The target was the endoribonuclease YbeY from Alphaproteobacteria.

Target sequence: MSDDGPRPSPGNVPAGTALDIDVVRHDGAWAERGIGDAMVELAAHAALAVAPPLKDARYELTIVLTDDAEIGQLNRTWRGKDQPTNVLSFPAGDIPHGAEGAENAVHGGCVPLGDVVIAFETTEAEAAEKAITLPDHVSHLVVHGTLHLLGFDHLDDAEAEQMEGLERQALASLGISDPYADDDDPAADRGTDGKAGLAEIV

Starting nanobody, numbered sequentially along the chain: EVQLVESGGGLVQTGDSLRLSCAASGSSVRIAGAAWFRQAPGKQRELVARVNAGGEANYADFAKVRFTISRDTAKQTVYLQMSSLRPEDTAVYYCAVLLRARVYWGQGTQVTVSS

A model of the two together, with the target as the first chain:
Amino acid sequence: MSDDGPRPSPGNVPAGTALDIDVVRHDGAWAERGIGDAMVELAAHAALAVAPPLKDARYELTIVLTDDAEIGQLNRTWRGKDQPTNVLSFPAGDIPHGAEGAENAVHGGCVPLGDVVIAFETTEAEAAEKAITLPDHVSHLVVHGTLHLLGFDHLDDAEAEQMEGLERQALASLGISDPYADDDDPAADRGTDGKAGLAEIV
Amino acid sequence: EVQLVESGGGLVQTGDSLRLSCAASGSSVRIAGAAWFRQAPGKQRELVARVNAGGEANYADFAKVRFTISRDTAKQTVYLQMSSLRPEDTAVYYCAVLLRARVYWGQGTQVTVSS
């Protein structure tokens, strides 16, 4: 299980920082819809590049591709929410890009970020509703969920603008259009329940 | 492979305290969340308490005054401290641990509270 050398990194990941990504497939027709490991890995790397942790280390991330049934059970059991969601982020501990994140390193120099869990049916329906490709929407959700594990949130307008700015940068590095481009449409911002469908931290 | 070892159950009297432990072991074990459930005879399994990776706990109503869930990240161990035990707390108590979106269950430990 050796690396044959440095992997291409999208963006400004420091030379002393590495990201090991494990893509795990529990359920969903992901492969049939063109969602391969490489695109998911590139999206995760893009998120790290726009928000690099302060400490050089080997970081570890798990991305779980599953279905609405499993993510709904997780949302109900671990967050007490009886509603579907497209993505959940399960941090491994303290925020890793702050000083406290470095204290979570396991022996062997690997710092676990946590898990990003994505639901197939909800993600597919959202891509159709937004008239974007499923790979582009999945890439956005991977970036969004990974930024959550890196300590970003959207609890108020300032945090949301910061996080959305980082998402736009990461997606642009992947050749993906701004997912927030129609935020200038006043009708699109009328308190829709879909806004609550973005990643939640467990 | 992840393995869970529960301990601390037993026979106690009304008013006693008891501490349950659930130790997770395995290469690269990183718990994203943990919970205790219980199942009394003839009843469905029910949540007692849960705790996320950041230490935020949530309790069932019957538990929130008398029980405390905690975790020791260094030992990868989850605890349930139970105080002021009552006969209606008699049940098999199950540890559940969340890792990479997969739930692992312990085998259960019996708690019996006599009057």
């Amino acid at each position: 299980m050796s690396d044959d050398g440095p992997r291409p990194s999208p963006g400004n990941v420091p030379a002393g920082t590495a990201l090991d990504i494990d893509v795990v497939r529990h359920d969903g027709a992901w492969a049939e819809r063109g969602i391969g490991d490489a695109m998911v890995e590139l999206a995760a790397h893009a998120a790290l590049a726009v928000a690099p942790p302060l400490k050089d280390a080997r970081y570890e991330l798990t991305i779980v591709l599953t279905d609405d049934a499993e993510i709904g059970q997780l949302n109900r059991t671990w967050r007490g929410k009886d509603q579907p969601t497209n993505v959940l982020s399960f941090p491994a501990g303290d925020i890793p890009h702050g000083a406290e994140g470095a204290e979570n390193a396991v022996h062997g120099g690997c710092v676990p970020l946590g898990d990003v869990v994505i639901a197939f049916e909800t993600t597919e329906a959202e891509a159709a509703e937004k008239a974007i490709t499923l790979p582009d929407h999945v890439s956005h959700l991977v970036v969004h969920g990974t930024l959550h594990l890196l300590g970003f949130d959207h609890l108020d307008d300032a945090e949301a603008e910061q996080m959305e700015g980082l998402e736009r940068q990461a997606l642009a590095s992947l050749g993906i259009s701004d997912p927030y481009a129609d935020d200038d449409d006043p009708a699109a911002d009328r308190g829709t329940d879909g806004k609550a469908g973005l990643a939640e931290i467990v | 492979e992840v393995q869970l070892v529960e301990s601390g159950g037993g026979l106690v009297q009304t008013g006693d305290s008891l501490r349950l432990s659930c130790a997770a072991s395995g290469s690269s074990v990183r718990i994203a969340g943990a919970a205790w459930f219980r199942q009394a005879p003839g009843k469905q399994r029910e949540l007692v308490a849960r705790v996320n990776a950041g230490g935020e706990a949530n309790y069932a109503d019957f538990a929130k005054v008398r029980f405390t869930i905690s975790r020791d990240t260094a030992k990868q161990t989850v605890y349930l401290q139970m105080s002021s035990l009552r006969p209606e707390d008699t049940a098999v108590y199950y540890c559940a641990v969340l890792l990479r979106a997969r739930v692992y269950w312990g085998q259960g430990t019996q708690v019996t509270v006599s009057s």

All structures, and every judgement of how a mutation affected binding, were computed rather than measured.

## Variant 1: L98Q

The CDR3 mutation L98Q made the nanobody less likely to bind, by the model. Leu98 had rested against the target's Trp78 and Phe90. The glutamine variant could not be placed with confidence, so its contacts were unknown, but a polar amide was probably a poor substitute for leucine beside two aromatic rings. The starting design remained the parent.

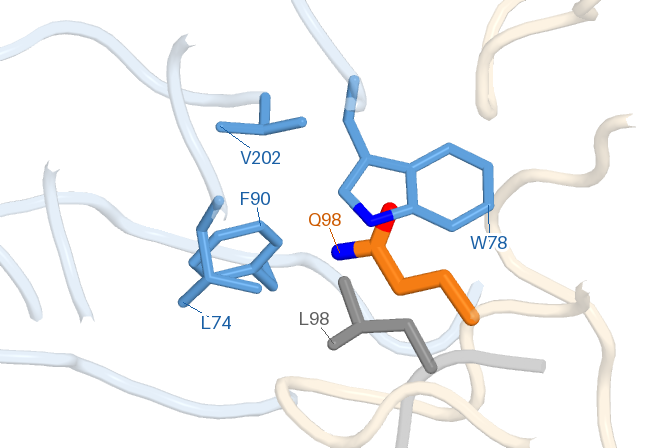
L98Q, with the old side chain in gray, the new one in orange, and target residues Leu74, Trp78, Phe90 and Val202 in blue. Each close-up shows one of several predicted models, with close polar atoms joined by dashes; the text follows the consensus of the predictions, so the two can differ.

## Variant 2: A101M

With A101M, also in CDR3, binding was predicted to be less likely, and the mutation was dropped. The methyl group of Ala101 had lain against the target's Val64 and Val117. Methionine is also hydrophobic but may have been too long for this spot, although no reliable complex emerged to confirm that.

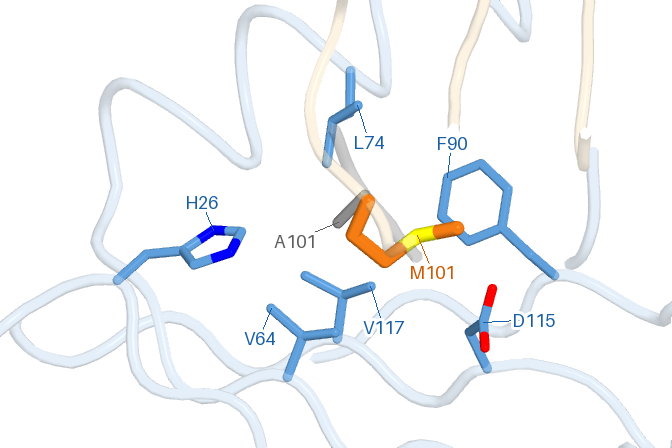
A101M near target residues Val64, Asp115 and Val117.

## Variant 3: R30A

The CDR1 mutation R30A left the modelled likelihood of binding about the same. Arg30 had touched the target's Ala92 and Pro112, whereas alanine found no consistent partner. In CDR3, Ala101 moved from the target's Val117 to Asp115, and Val103 settled against Trp78. The arginine thus appeared dispensable in this parent, which was retained.

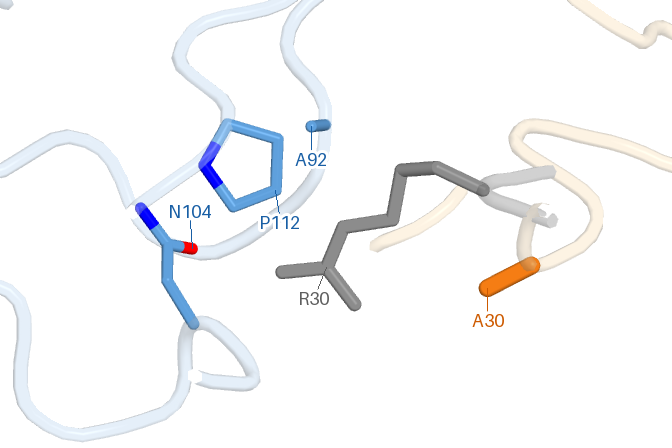
R30A with target residues Ala92, Asn104 and Pro112.

## Variant 4: G33K

A variant carrying G33K in CDR1 was, by the model, about as likely to bind as the parent. Gly33 had only grazed the target's Trp78. Lysine lay against Trp78 and Val202 and formed a hydrogen bond to the Val202 backbone. There was evidently room for a side chain, but the cost of confining a flexible, charged one may have offset the added contacts. The mutation was not kept.

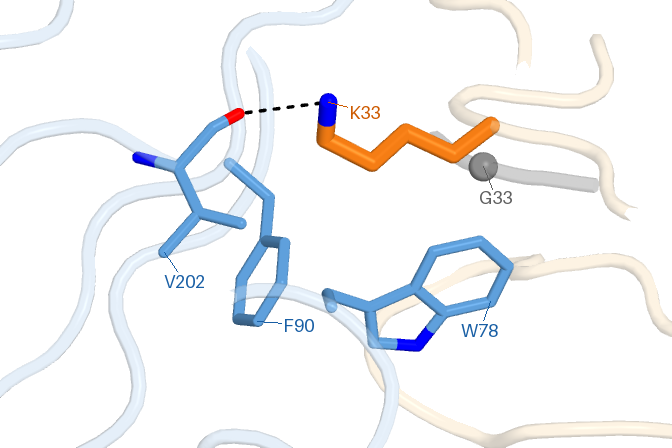
G33K beside target residues Trp78, Phe90 and Val202.

## Variant 5: R30E and R100E

Together, R30E in CDR1 and R100E in CDR3 lowered the predicted likelihood of binding, and both were discarded. In the parent, Arg30 had contacted the target's Ala92 and Pro112, while Arg100 made a salt bridge to Asp22 and a backbone hydrogen bond to Asp115. The variant gave no dependable binding geometry. Repulsion between Glu100 and those aspartates was plausible, but the two charge reversals could not be separated.

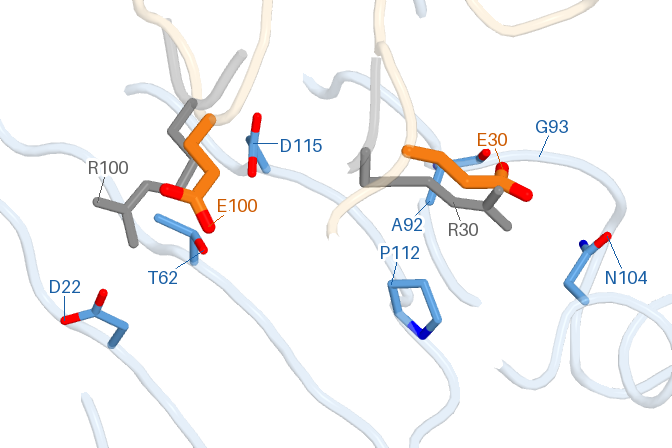
R30E and R100E, with the variant laid onto the parent's pose, near target residues Asp22, Ala92, Pro112 and Asp115.

## Variant 6: A53V

The model judged the CDR2 variant A53V less likely to bind, so the parent stood. Ala53 had sat against Ala92 in a target loop. The valine variant's placement was uncertain, leaving only the inference that a branched side chain crowded this close approach.

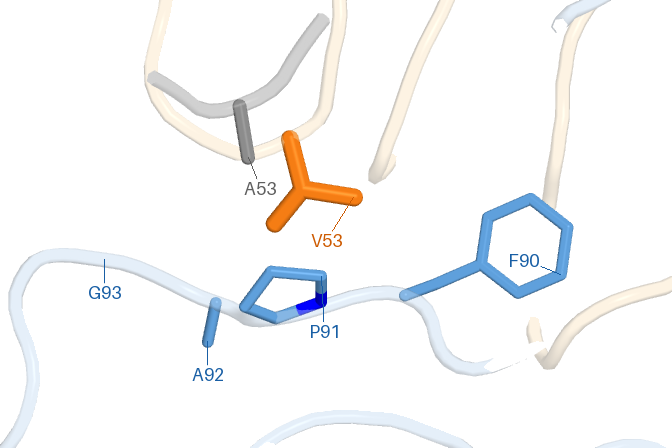
A53V alongside target residues Phe90, Pro91, Ala92 and Gly93.

## Variant 7: V103E

The CDR3 mutation V103E made the nanobody far more likely to bind, by the model. Val103 had only brushed the target's Trp78. Glutamate formed hydrogen bonds to both Thr77 and Trp78 and lay against Thr77, suggesting that a carboxylate suited the hydroxyl and indole donors of this helix. The binder's Ala96 also met Trp78, and Ala101 exchanged the target's Val117 for Asp115. This variant became the parent.

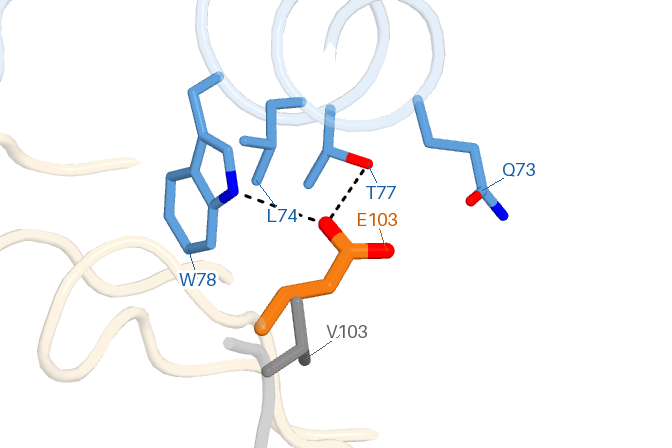
V103E with target residues Gln73, Leu74, Thr77 and Trp78.

## Variant 8: R30G

Introducing R30G into CDR1 made predicted binding less likely, and arginine was retained. In this parent, Arg30 had hydrogen-bonded to the backbone of the target's Ala92 and rested on Ala92 and His107; glycine held no lasting contact. The contrast with the neutral R30A might have reflected that hydrogen bond, absent from the starting design, or the extra loop flexibility that glycine brings.

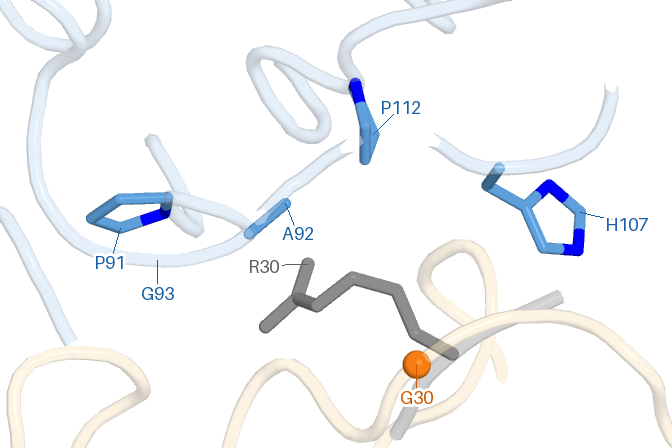
R30G near target residues Ala92, His107 and Pro112.

## Variant 9: L98F and R100T

The CDR3 pair L98F and R100T gave a variant that the model rated less likely to bind. Phe98 kept leucine's contacts with the target's Trp78 and Phe90 and added Leu74, Asp115 and Val117. Thr100, however, scarcely reached Thr62 and Asp115, whereas Arg100 had formed salt bridges with Asp22 and Glu60. The binder's Ala101 also lost its packing against Asp115. Losing the charge pairs may have outweighed the broader aromatic contact, though neither mutation was tested alone. Neither was kept.

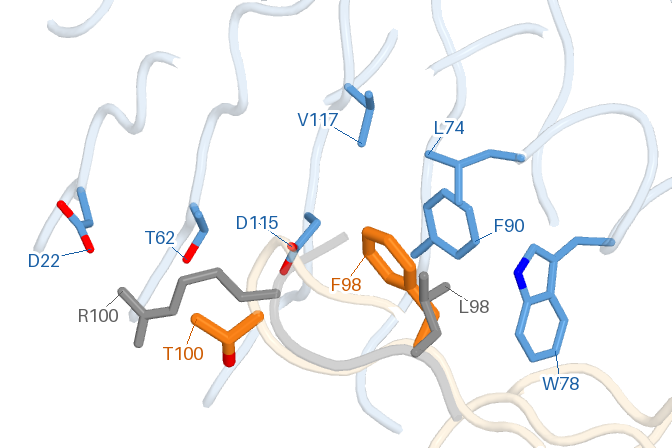
L98F and R100T among target residues Asp22, Leu74, Trp78, Phe90 and Asp115.

## Variant 10: A96R

With A96R, at the base of CDR3, the computed likelihood of binding fell, and the parent was unchanged. Ala96 had fitted against the target's Trp78, while arginine lay on Thr77 instead. The binder's Asn52 gained a hydrogen bond to the target's Val202 backbone, but Ala101 ceased to pack against Asp115. A small residue probably allowed a closer fit around the tryptophan.

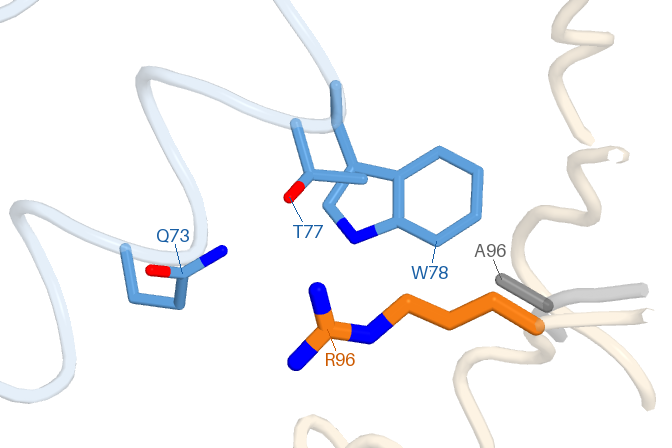
A96R beside target residues Gln73, Thr77 and Trp78.

## Variant 11: S28E and R50D

Combining S28E in CDR1 with R50D in CDR2 left the nanobody far less likely to bind, according to the model. Ser28 had merely skimmed the target's His107, but Arg50 had hydrogen-bonded to the backbones of Thr77 and Trp78 and lain along Trp78 and Arg79. Neither acidic replacement held a stable contact. R50D seemed the likelier cause, since aspartate is short and cannot donate to backbone carbonyls, but its effect was not isolated. Both mutations were rejected.

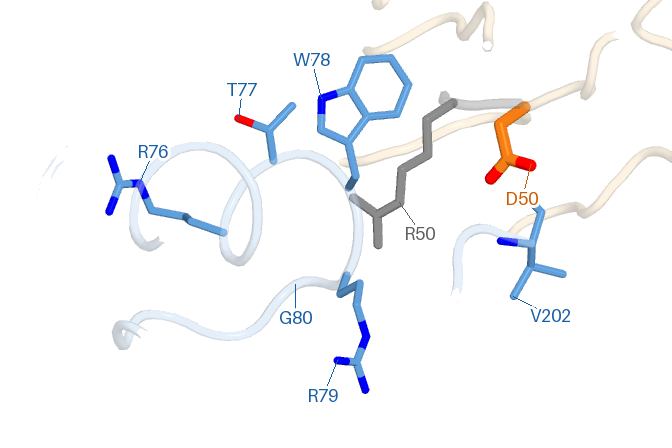
R50D with target residues Thr77, Trp78 and Arg79.

## Variant 12: L98V

The CDR3 variant L98V was predicted to be less likely to bind and was set aside. Like leucine, valine touched the target's Trp78 and Phe90. Nearby, the binder's Ala101 gained contact with Val117 but lost both its packing and its backbone hydrogen bond to Asp115. The shorter side chain may have filled the site less fully and altered how the loop sat.

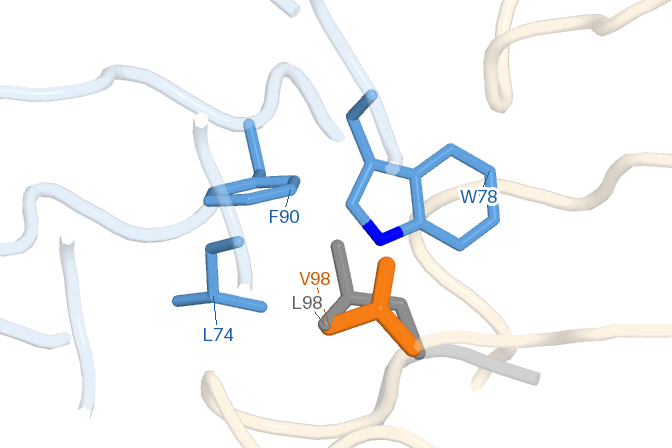
L98V near target residues Leu74, Trp78 and Phe90.

## Variant 13: R30Y and A96W

When R30Y in CDR1 was paired with A96W in CDR3, modelled binding became far less likely. Tyr30 kept contact with the target's Ala92, trading arginine's hydrogen bond there and its His107 contact for Pro112, Gly114 and a hydrogen bond to Asp115. Trp96 touched Thr77 as well as Trp78. However, the target's Trp78 lost its contact with the binder's Ala35 and its hydrogen bond to Glu103. Bulk at position 96 may have disturbed this cluster, although Tyr30 could also have contributed. The parent was retained.

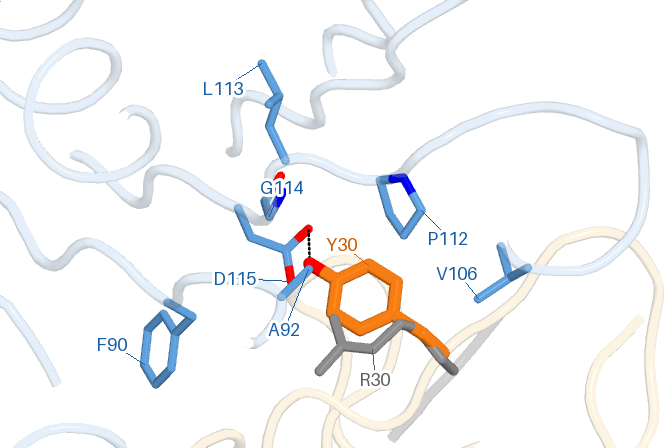
R30Y among target residues Ala92, Pro112, Gly114 and Asp115.

## Variant 14: G54R and L98Y

Together, G54R in CDR2 and L98Y in CDR3 made binding more likely, by the model, and this variant became the parent. Gly54 had hardly met the target's Gly93, whereas arginine reached Ile95 and Gly151, hydrogen-bonded to the Gly151 backbone and formed a salt bridge with Asp153. Tyr98 extended beyond the target's Trp78 and Phe90 to Leu74, Asp115 and Val117.

The nanobody also shifted, bringing its Ala32 onto Gly93 and its Ala53 onto Pro91. Its Arg50 stopped packing against Trp78 and lay near the like-charged Arg79, and its Arg100 lost the salt bridge to Asp22. The new contacts apparently outweighed these costs, but neither mutation could be credited alone.

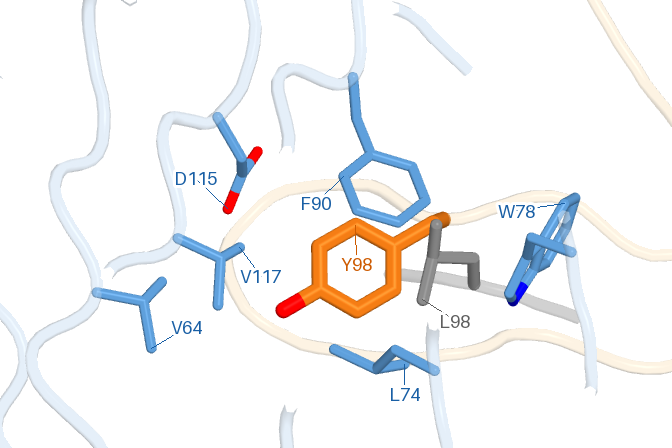
L98Y with target residues Leu74, Trp78, Phe90, Asp115 and Val117.

## Variant 15: R100H and A101H

The model found the CDR3 double variant R100H and A101H less likely to bind. Arg100 had made a salt bridge to the target's Glu60 and a backbone hydrogen bond to Asp115, while His100 only grazed Asp115. His101 preserved alanine's contact with Val24 and backbone bond to Asp115, and added Val64. Mostly uncharged at neutral pH, histidine probably replaced arginine poorly, although the change at 101 may also have mattered. Neither was carried forward.

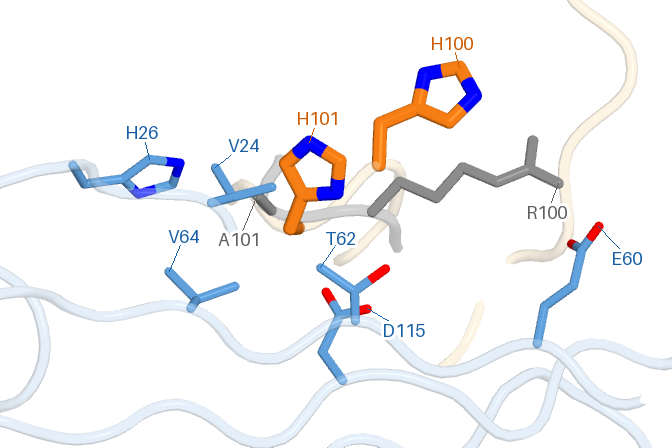
R100H and A101H near target residues Val24, Glu60, Val64 and Asp115.

## Variant 16: Y98E and A101Q

With Y98E and A101Q in CDR3, the nanobody was predicted to be far less likely to bind, and the parent stood. Tyr98 had covered the largely hydrophobic target patch around Trp78 and Phe90, and Ala101 had engaged Val24 and Asp115. No trustworthy complex was obtained. Burying a carboxylate in that patch, beside Asp115, would probably be costly, and glutamine may have crowded position 101.

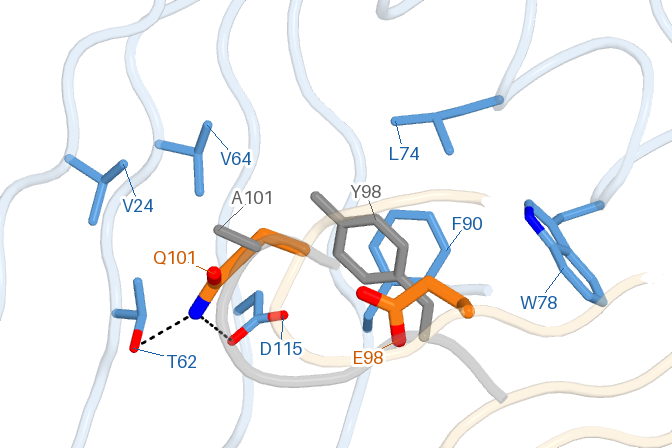
Y98E and A101Q among target residues Val24, Leu74, Trp78, Phe90 and Asp115.

## Variant 17: Y98F and R100S

The CDR3 mutations Y98F and R100S reduced the computed likelihood of binding and were not adopted. Phe98 touched the same target residues as tyrosine. Ser100 kept the backbone hydrogen bond to the target's Asp115 but lacked the salt bridge to Glu60. This again suggested that the charge at position 100 mattered, without excluding a role for the tyrosine hydroxyl.

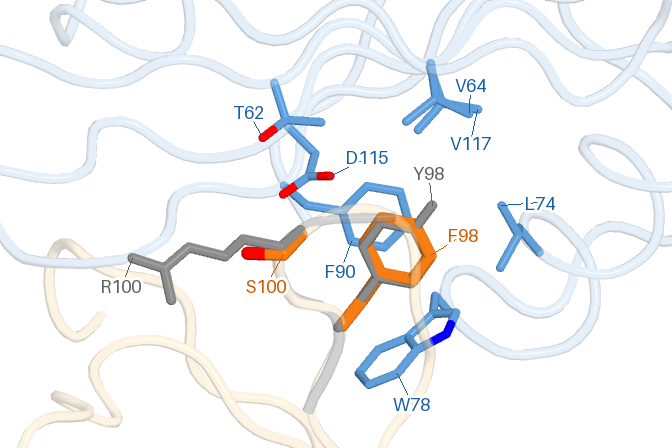
Y98F and R100S beside target residues Thr62, Trp78, Phe90 and Asp115.

## Variant 18: G33Q

The CDR1 variant G33Q was more likely to bind, by the model, and was adopted. Gly33 had no consistent partner in the parent, whereas glutamine lay against the target's Trp78 and Phe90 and hydrogen-bonded to the Pro91 backbone. As the nanobody shifted, its Arg50 regained Trp78 and escaped the close charge approach to Arg79, its Tyr98 formed a hydrogen bond to Asp115, and its Arg54 left Ile95. A neutral amide may have suited this site better than lysine, though the two were tested in different parents.

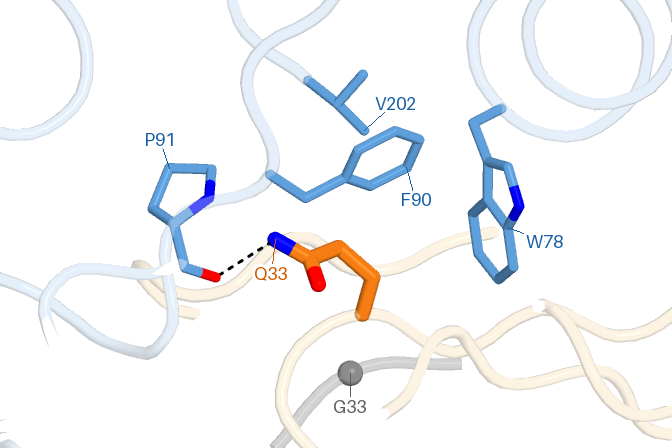
G33Q, with the parent laid onto the new pose, near target residues Trp78, Phe90, Pro91 and Val202.

## The resulting design

The best design carried G33Q, G54R, L98Y and V103E. By the model, it was far more likely to bind than the starting nanobody, and its interface was predicted with confidence.

Final sequence: EVQLVESGGGLVQTGDSLRLSCAASGSSVRIAQAAWFRQAPGKQRELVARVNARGEANYADFAKVRFTISRDTAKQTVYLQMSSLRPEDTAVYYCAVYLRAREYWGQGTQVTVSS

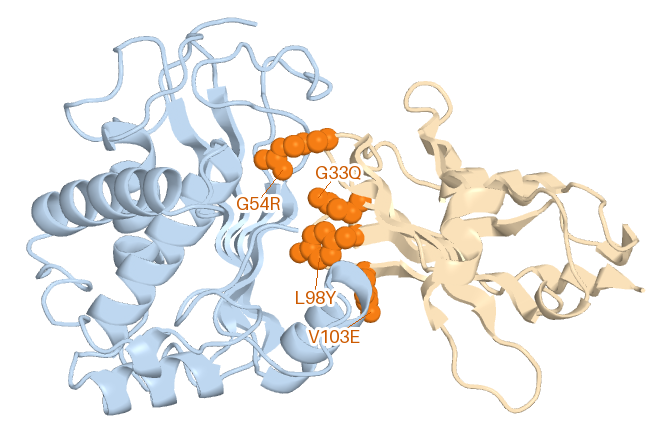
The whole final complex, with the target in pale blue, the binder in pale orange and the side chains that differ from the start as orange spheres.

The predictions favored a binder that surrounded the target's Trp78 and Phe90. This meant a large hydrophobic or aromatic residue at binder position 98, ultimately tyrosine, with glutamine at 33, arginine at 50 and small alanines at 35 and 96. The clearest gain from one mutation came from glutamate at 103, which in the final complex hydrogen-bonded to the target's Gln73, Thr77 and Trp78.

Arginine also appeared preferable at binder position 100, near acidic target residues, although it was only replaced in double variants and held no steady salt bridge in the final complex. The binder's Arg54, which ended against the target's Asp94, was likewise never tested alone, while position 30 tolerated alanine in one parent but not glycine in another.

The predictions argued against glutamine or valine at binder position 98 and against larger residues at 53, 96 and 101. On the less direct evidence of paired mutations, they also disfavored acidic side chains at 50, 98 and 100. Added contacts were not sufficient in themselves: the favored designs combined close packing around Trp78 with hydrogen bonds at the edges of that hydrophobic patch.